Reviewing a minibinder against a DinB-like protein

The starting design is a helical, 75-residue minibinder modelled against a DinB-like domain-containing protein from Bacteroidota. Every structure and effect described here is computed, and none is measured.

Target sequence: MLLSVYNLSAEQTYPKDSVTMGSLNGKDFLLHYYQQTLDSLQKSVEGLSEAQLQFKAGPDRWSISQCLEHIVLTEKAIFAFASKGMSGTANPERRKEIKATDDVIINGMNDRSHKAKADPALTGKGKYNTSADAIKDLQDYRKVILDYINSVPLLDLRNHVSDSPLGVIDGFQSFLFIAAHTSRHTLQIKEVKADVNFPKQ

Starting binder: DFRERFLDFLKPFLDFFLELFDDEGLDLSSFLSSMGITPEQFEEKLEEFEDDDDEELREFFERISYDFFRKFLFQ

Residues belong to the binder unless marked as the target's. Helix 1 lays F9, F16 and L20 along target F81, A77 and L73, while F31 and F68 meet target L122. At the end of helix 4, K71 pairs with target D119, and residues 72 to 75 make backbone hydrogen bonds to target H70, R112, A116, H181 and R184. Each variant is built on the best design so far, the incumbent.

Predicted affinity after D27E and L73D is sharply reduced. No reliable bound structure emerges. L73 lay against target F177 and H181, so burying a charge there is a plausible cause, though D27E also alters a contact with target A121.

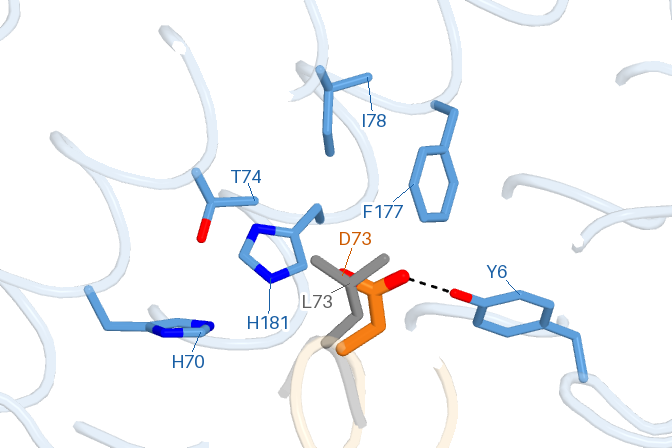
L73D is shown near target F177 and H181, with the old side chain gray, the new one orange and target residues blue. Each close-up shows one of several predicted models, with close polar atoms joined by dashes; a bond that most other predictions lack is treated as absent in the text.

Adding D8N and F72L should make binding weaker. Position 8 has no lasting contact. Leucine keeps the backbone bond to target H70 but loses the ring's contacts with target L73 and L122, and backbone bonds to target A121 and H181 disappear elsewhere. The smaller side chain seems to fit less well in this setting.

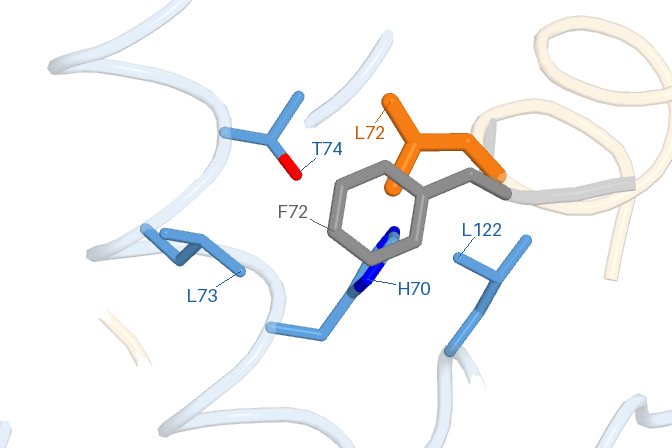
F72L is shown with target H70, L73, T74 and L122.

Against the incumbent, the F72P and F74Y variant is predicted to be much the weaker binder. Its placement is uncertain. Proline could distort the backbone that bonds to target H70, while tyrosine adds a hydroxyl where F74 met target M109 and R184.

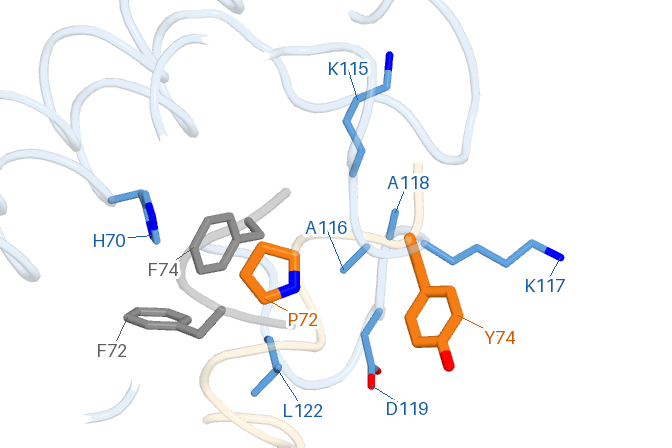
F72P and F74Y are laid onto the earlier pose, near target H70, A116 and L122.

F9W with F16L registers about the same predicted affinity, and neither is kept. Tryptophan retains target F81, S164 and P165 and adds a hydrogen bond to the backbone of target D163. Leucine still touches target A77. The added bond brings no evident net benefit.

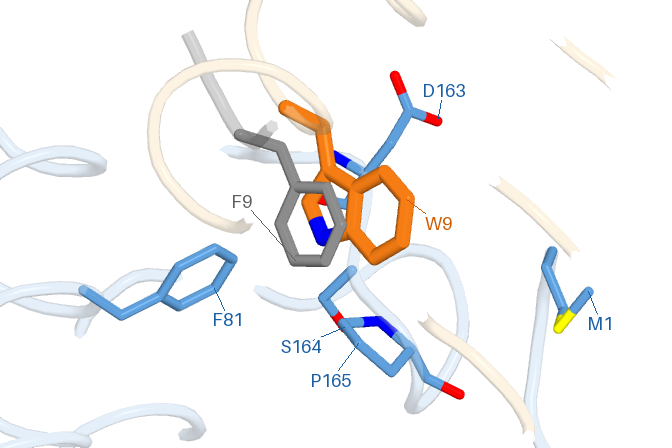
F9W is shown with target F81, D163, S164 and P165.

With P12D, S30L and M35L, predicted affinity rises, and all three carry forward. Proline only grazed target F81 and K84, whereas aspartate rests on both and forms a salt bridge with the lysine. L30 gives helix 2 a nonpolar contact with target P120 and A121, while position 35 stays off the interface. Removing proline may also steady helix 1, but these contributions cannot be separated.

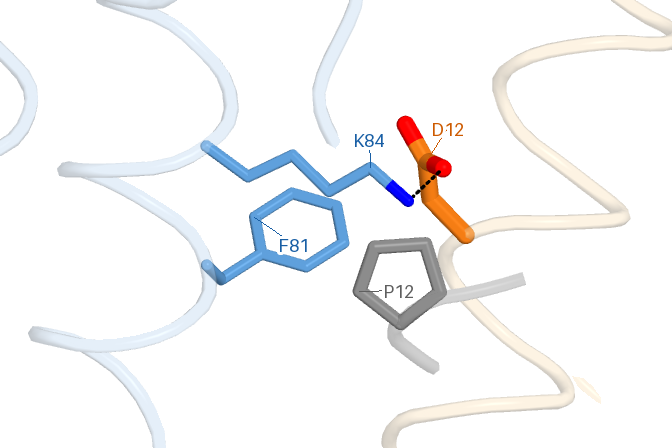
P12D is shown beside target F81 and K84.

Computed affinity after F68I, R70L and Q75Y is greatly reduced. No dependable pose remains to explain why. F68 had touched target L122, and Q75 sat against target W62 amid several hydrogen bonds, where a bulky ring may not fit. R70 had little contact to lose.

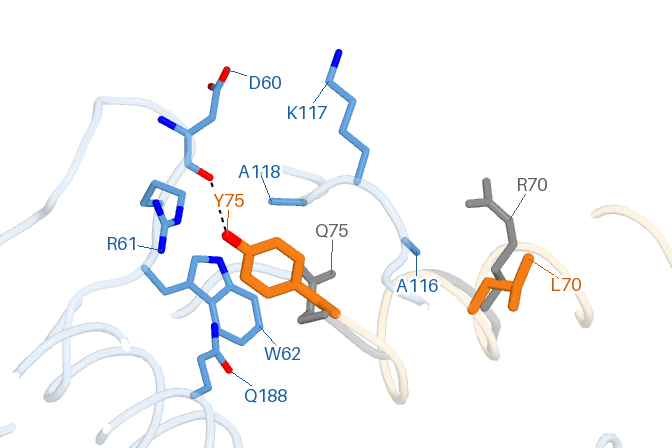
Q75Y and R70L are shown near target W62, A116 and A118.

Introducing F13M and K71E is expected to weaken binding. Methionine gains packing against target F81 and P165, but glutamate turns the salt bridge with target D119 into a meeting of two negative charges. That repulsion probably outweighs the added packing.

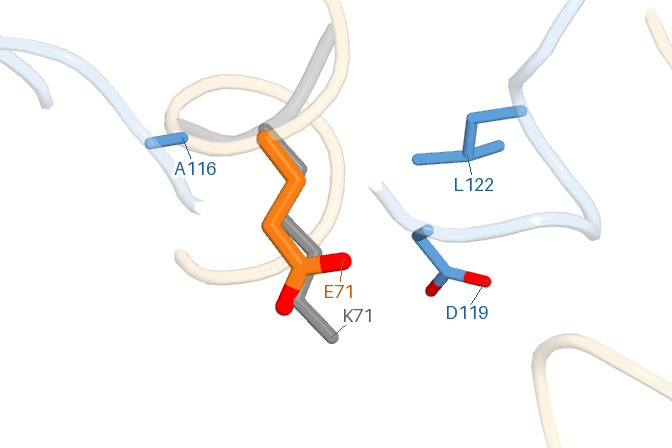
K71E is shown with target A116, D119 and L122.

The L18S and F72L variant is modelled as a weaker binder than the incumbent. Leucine loses target L73, keeps target H70 and T74, and adds a backbone bond to target H181. These mixed changes do not settle the cause. Position 18 makes no regular target contact, though serine there could destabilize helix 1.

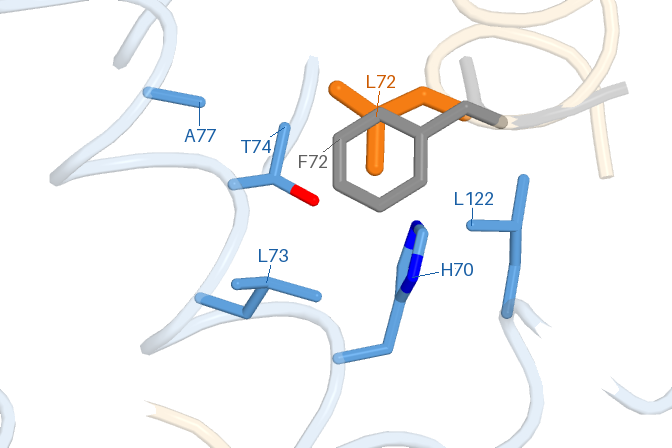
F72L is shown among target H70, L73, T74 and A77.

F31L, K71N and L73E together send predicted affinity far down. The binder has no trustworthy placement. Glutamate puts an acid where leucine touched target F177, echoing L73D, but the variant also removes the charge paired with target D119 and the ring against target A121 and L122.

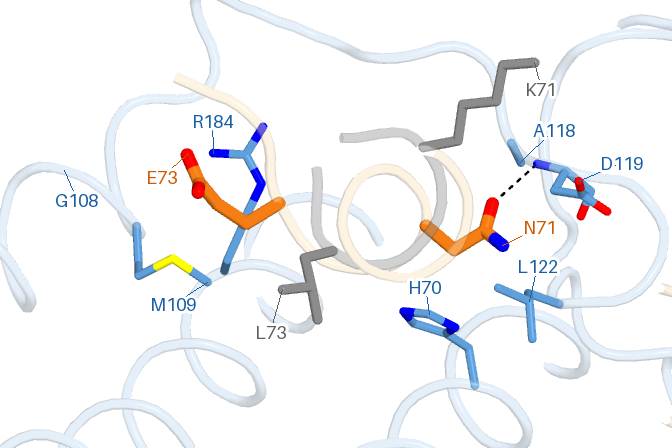
L73E and K71N are shown near target M109, D119 and R184.

For K71R, L73V and F74L, modelled affinity falls. Arginine preserves the bridge to target D119, and valine still reaches target F177. Position 74, however, gives up target M109 and its backbone bonds to target A116 and R184. The binder shifts, and R5 loses its salt bridges, suggesting that the F74 ring helps set the whole pose.

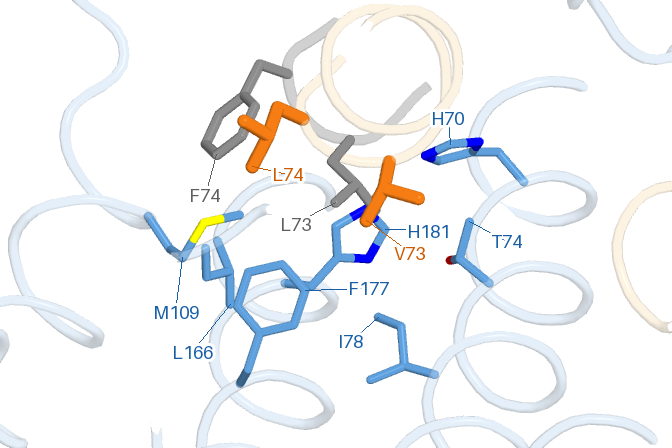
F74L and L73V are shown with target I78, M109, F177 and H181.

Predicted affinity after L20F and R70E is improved, making this the incumbent. F20 keeps the contact with target L73. Where arginine only brushed target A116, glutamate settles against it and hydrogen bonds to target H114. S34 also gains a bond to target D119, although D27 loses its backbone bond to target A121. The new polar contacts may explain the gain, but neither replacement is tested alone.

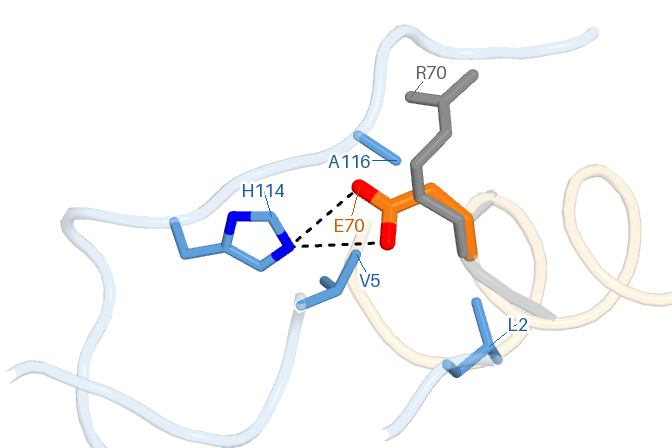
R70E is shown beside target H114 and A116.

Adding F20Y and Q75M should loosen binding in the model. Tyrosine only skims target L73. Methionine touches more of the target loop from A116 to L122, but the hydrogen bonds from position 75 to target R112, A118 and R184 vanish. Broader packing apparently fails to cover these losses.

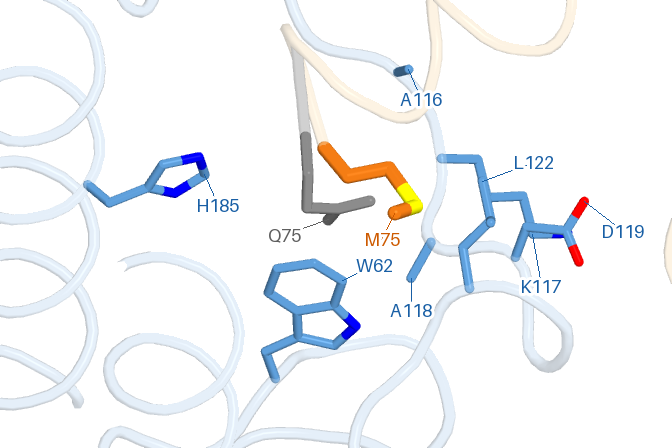
Q75M is shown with target W62, A116, A118 and L122.

Compared with the incumbent, the Y66F and F72S variant is predicted to bind more weakly. F66 gains target P165. Serine makes backbone bonds to target H70 and H181 but loses all the ring's packing against target H70, L73, T74 and A77, probably leaving that space underfilled.

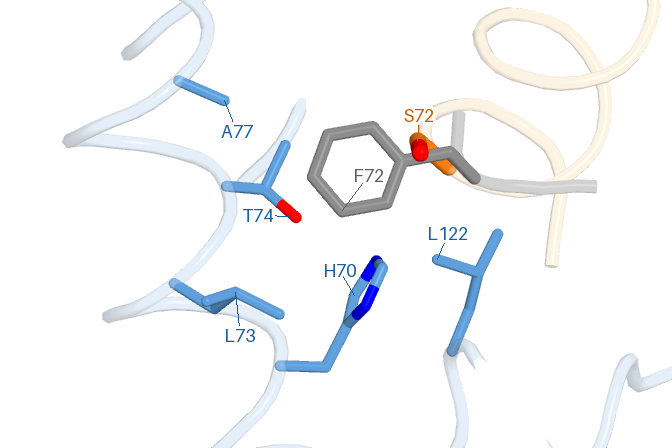
F72S is shown with target H70, L73, T74 and A77.

E24F with F72Q registers a large drop in computed affinity. F24 still touches target L73 but cannot form the salt bridge to target K76. Glutamine hydrogen bonds to target H70 while surrendering target L73, T74 and A77. Losing a charge pair and nonpolar packing together may account for the size of the drop.

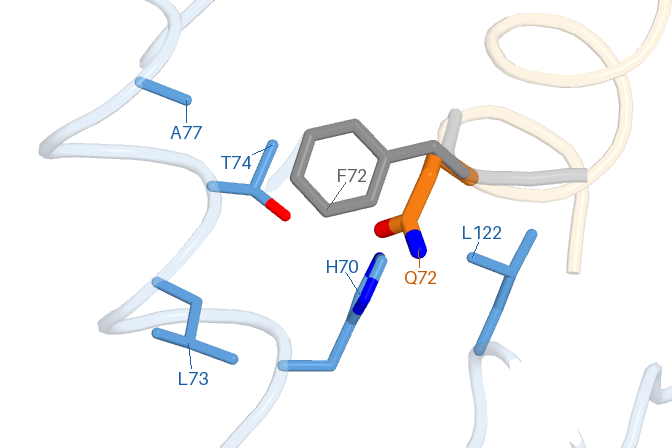
F72Q is shown near target H70, T74 and L122.

With Y66K and F72L, predicted affinity rises, and both are kept. K66 reaches target P165, which tyrosine did not. L72 sits against target T74 and I78, with backbone bonds to target H70 and H181, and helix 1 gains packing despite losing the D12 salt bridge. F72L appeared in two weaker variants, so its value seems to depend on context. The contact with target I78 is new, but K66 or the intervening replacements could also be responsible.

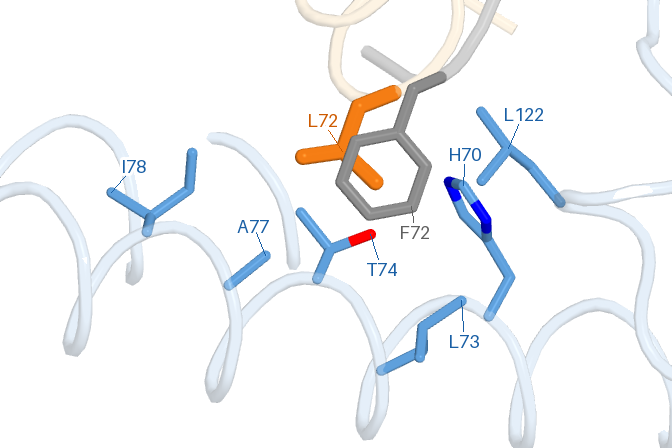
F72L is shown with target H70, T74, A77 and I78.

Modelled affinity after F16I and L46A is improved, and the pair carries forward. Isoleucine keeps target A80 and F81 and trades target A77 for target K84. The D12 salt bridge returns, and F13 and F68 both gain target F81. A smaller side chain may let its neighbours close in, although A46, away from the interface, could act through the fold.

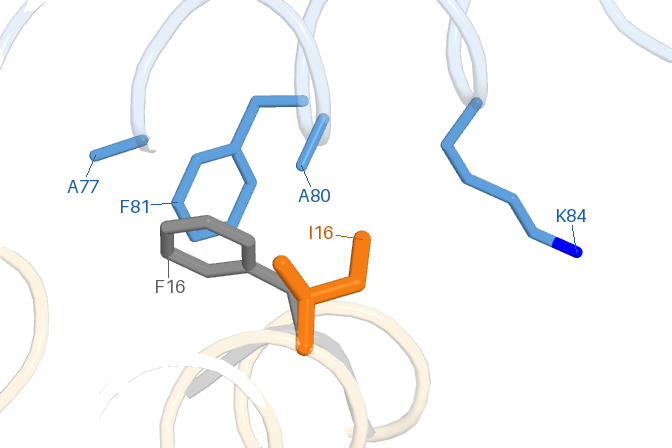
F16I is shown with target A77, A80, F81 and K84.

Introducing E24A, F31N and F68V is expected to make binding much weaker. Alanine loses the bridge to target K76, N31 exchanges packing on target D119, A121 and L122 for a hydrogen bond to that aspartate, and valine no longer reaches target F81 or L122. The binder moves, suggesting that the two rings had braced it.

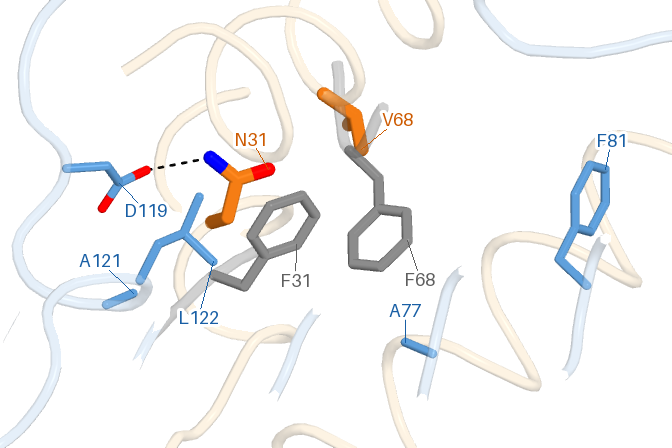
F31N and F68V are shown near target F81, D119, A121 and L122.

The best design combines P12D, F16I, L20F, S30L, M35L, L46A, Y66K, R70E and F72L. It is predicted to bind far better than the start, with a confidently modelled interface.

Final binder: DFRERFLDFLKDFLDIFLEFFDDEGLDLSLFLSSLGITPEQFEEKAEEFEDDDDEELREFFERISKDFFEKLLFQ

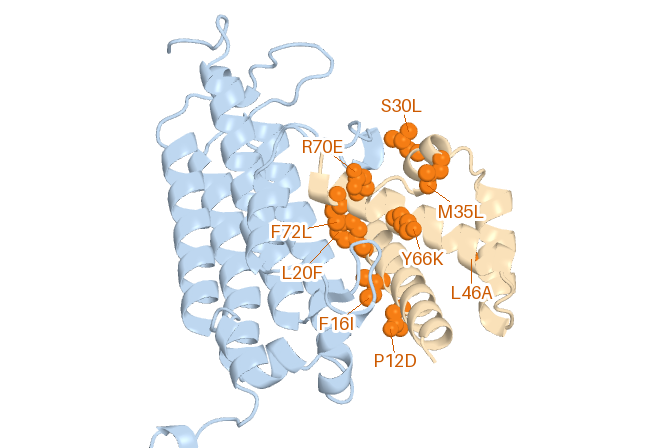
The final complex is shown with the target pale blue, the binder pale orange and side chains that differ from the start as orange spheres.

The predictions favor a binder anchored by its C-terminal residues. That means E70 bonding to target H114, a positive charge at 71 for target D119, and a hydrophobic residue at 72, leucine or phenylalanine depending on context. Nonpolar L73 lies against target I78 and F177, F74 against target M109 and R184, and Q75 beside target W62, with backbone hydrogen bonds holding the segment in place.

They also favor nonpolar side chains at 9, 13, 16 and 20 along the target's helix and its P165 loop, with acids at 12 and 24 facing target K84 and K76. L30, F31 and F68 cover target P120 to L122, while K66 and F69 meet target P165. The changes to avoid are acids at 71 or 73, proline or polar residues at 72, smaller side chains at 31, 68 or 74, and loss of the polar contacts at 24 or 75. Because every variant combines replacements, each of these preferences remains an inference.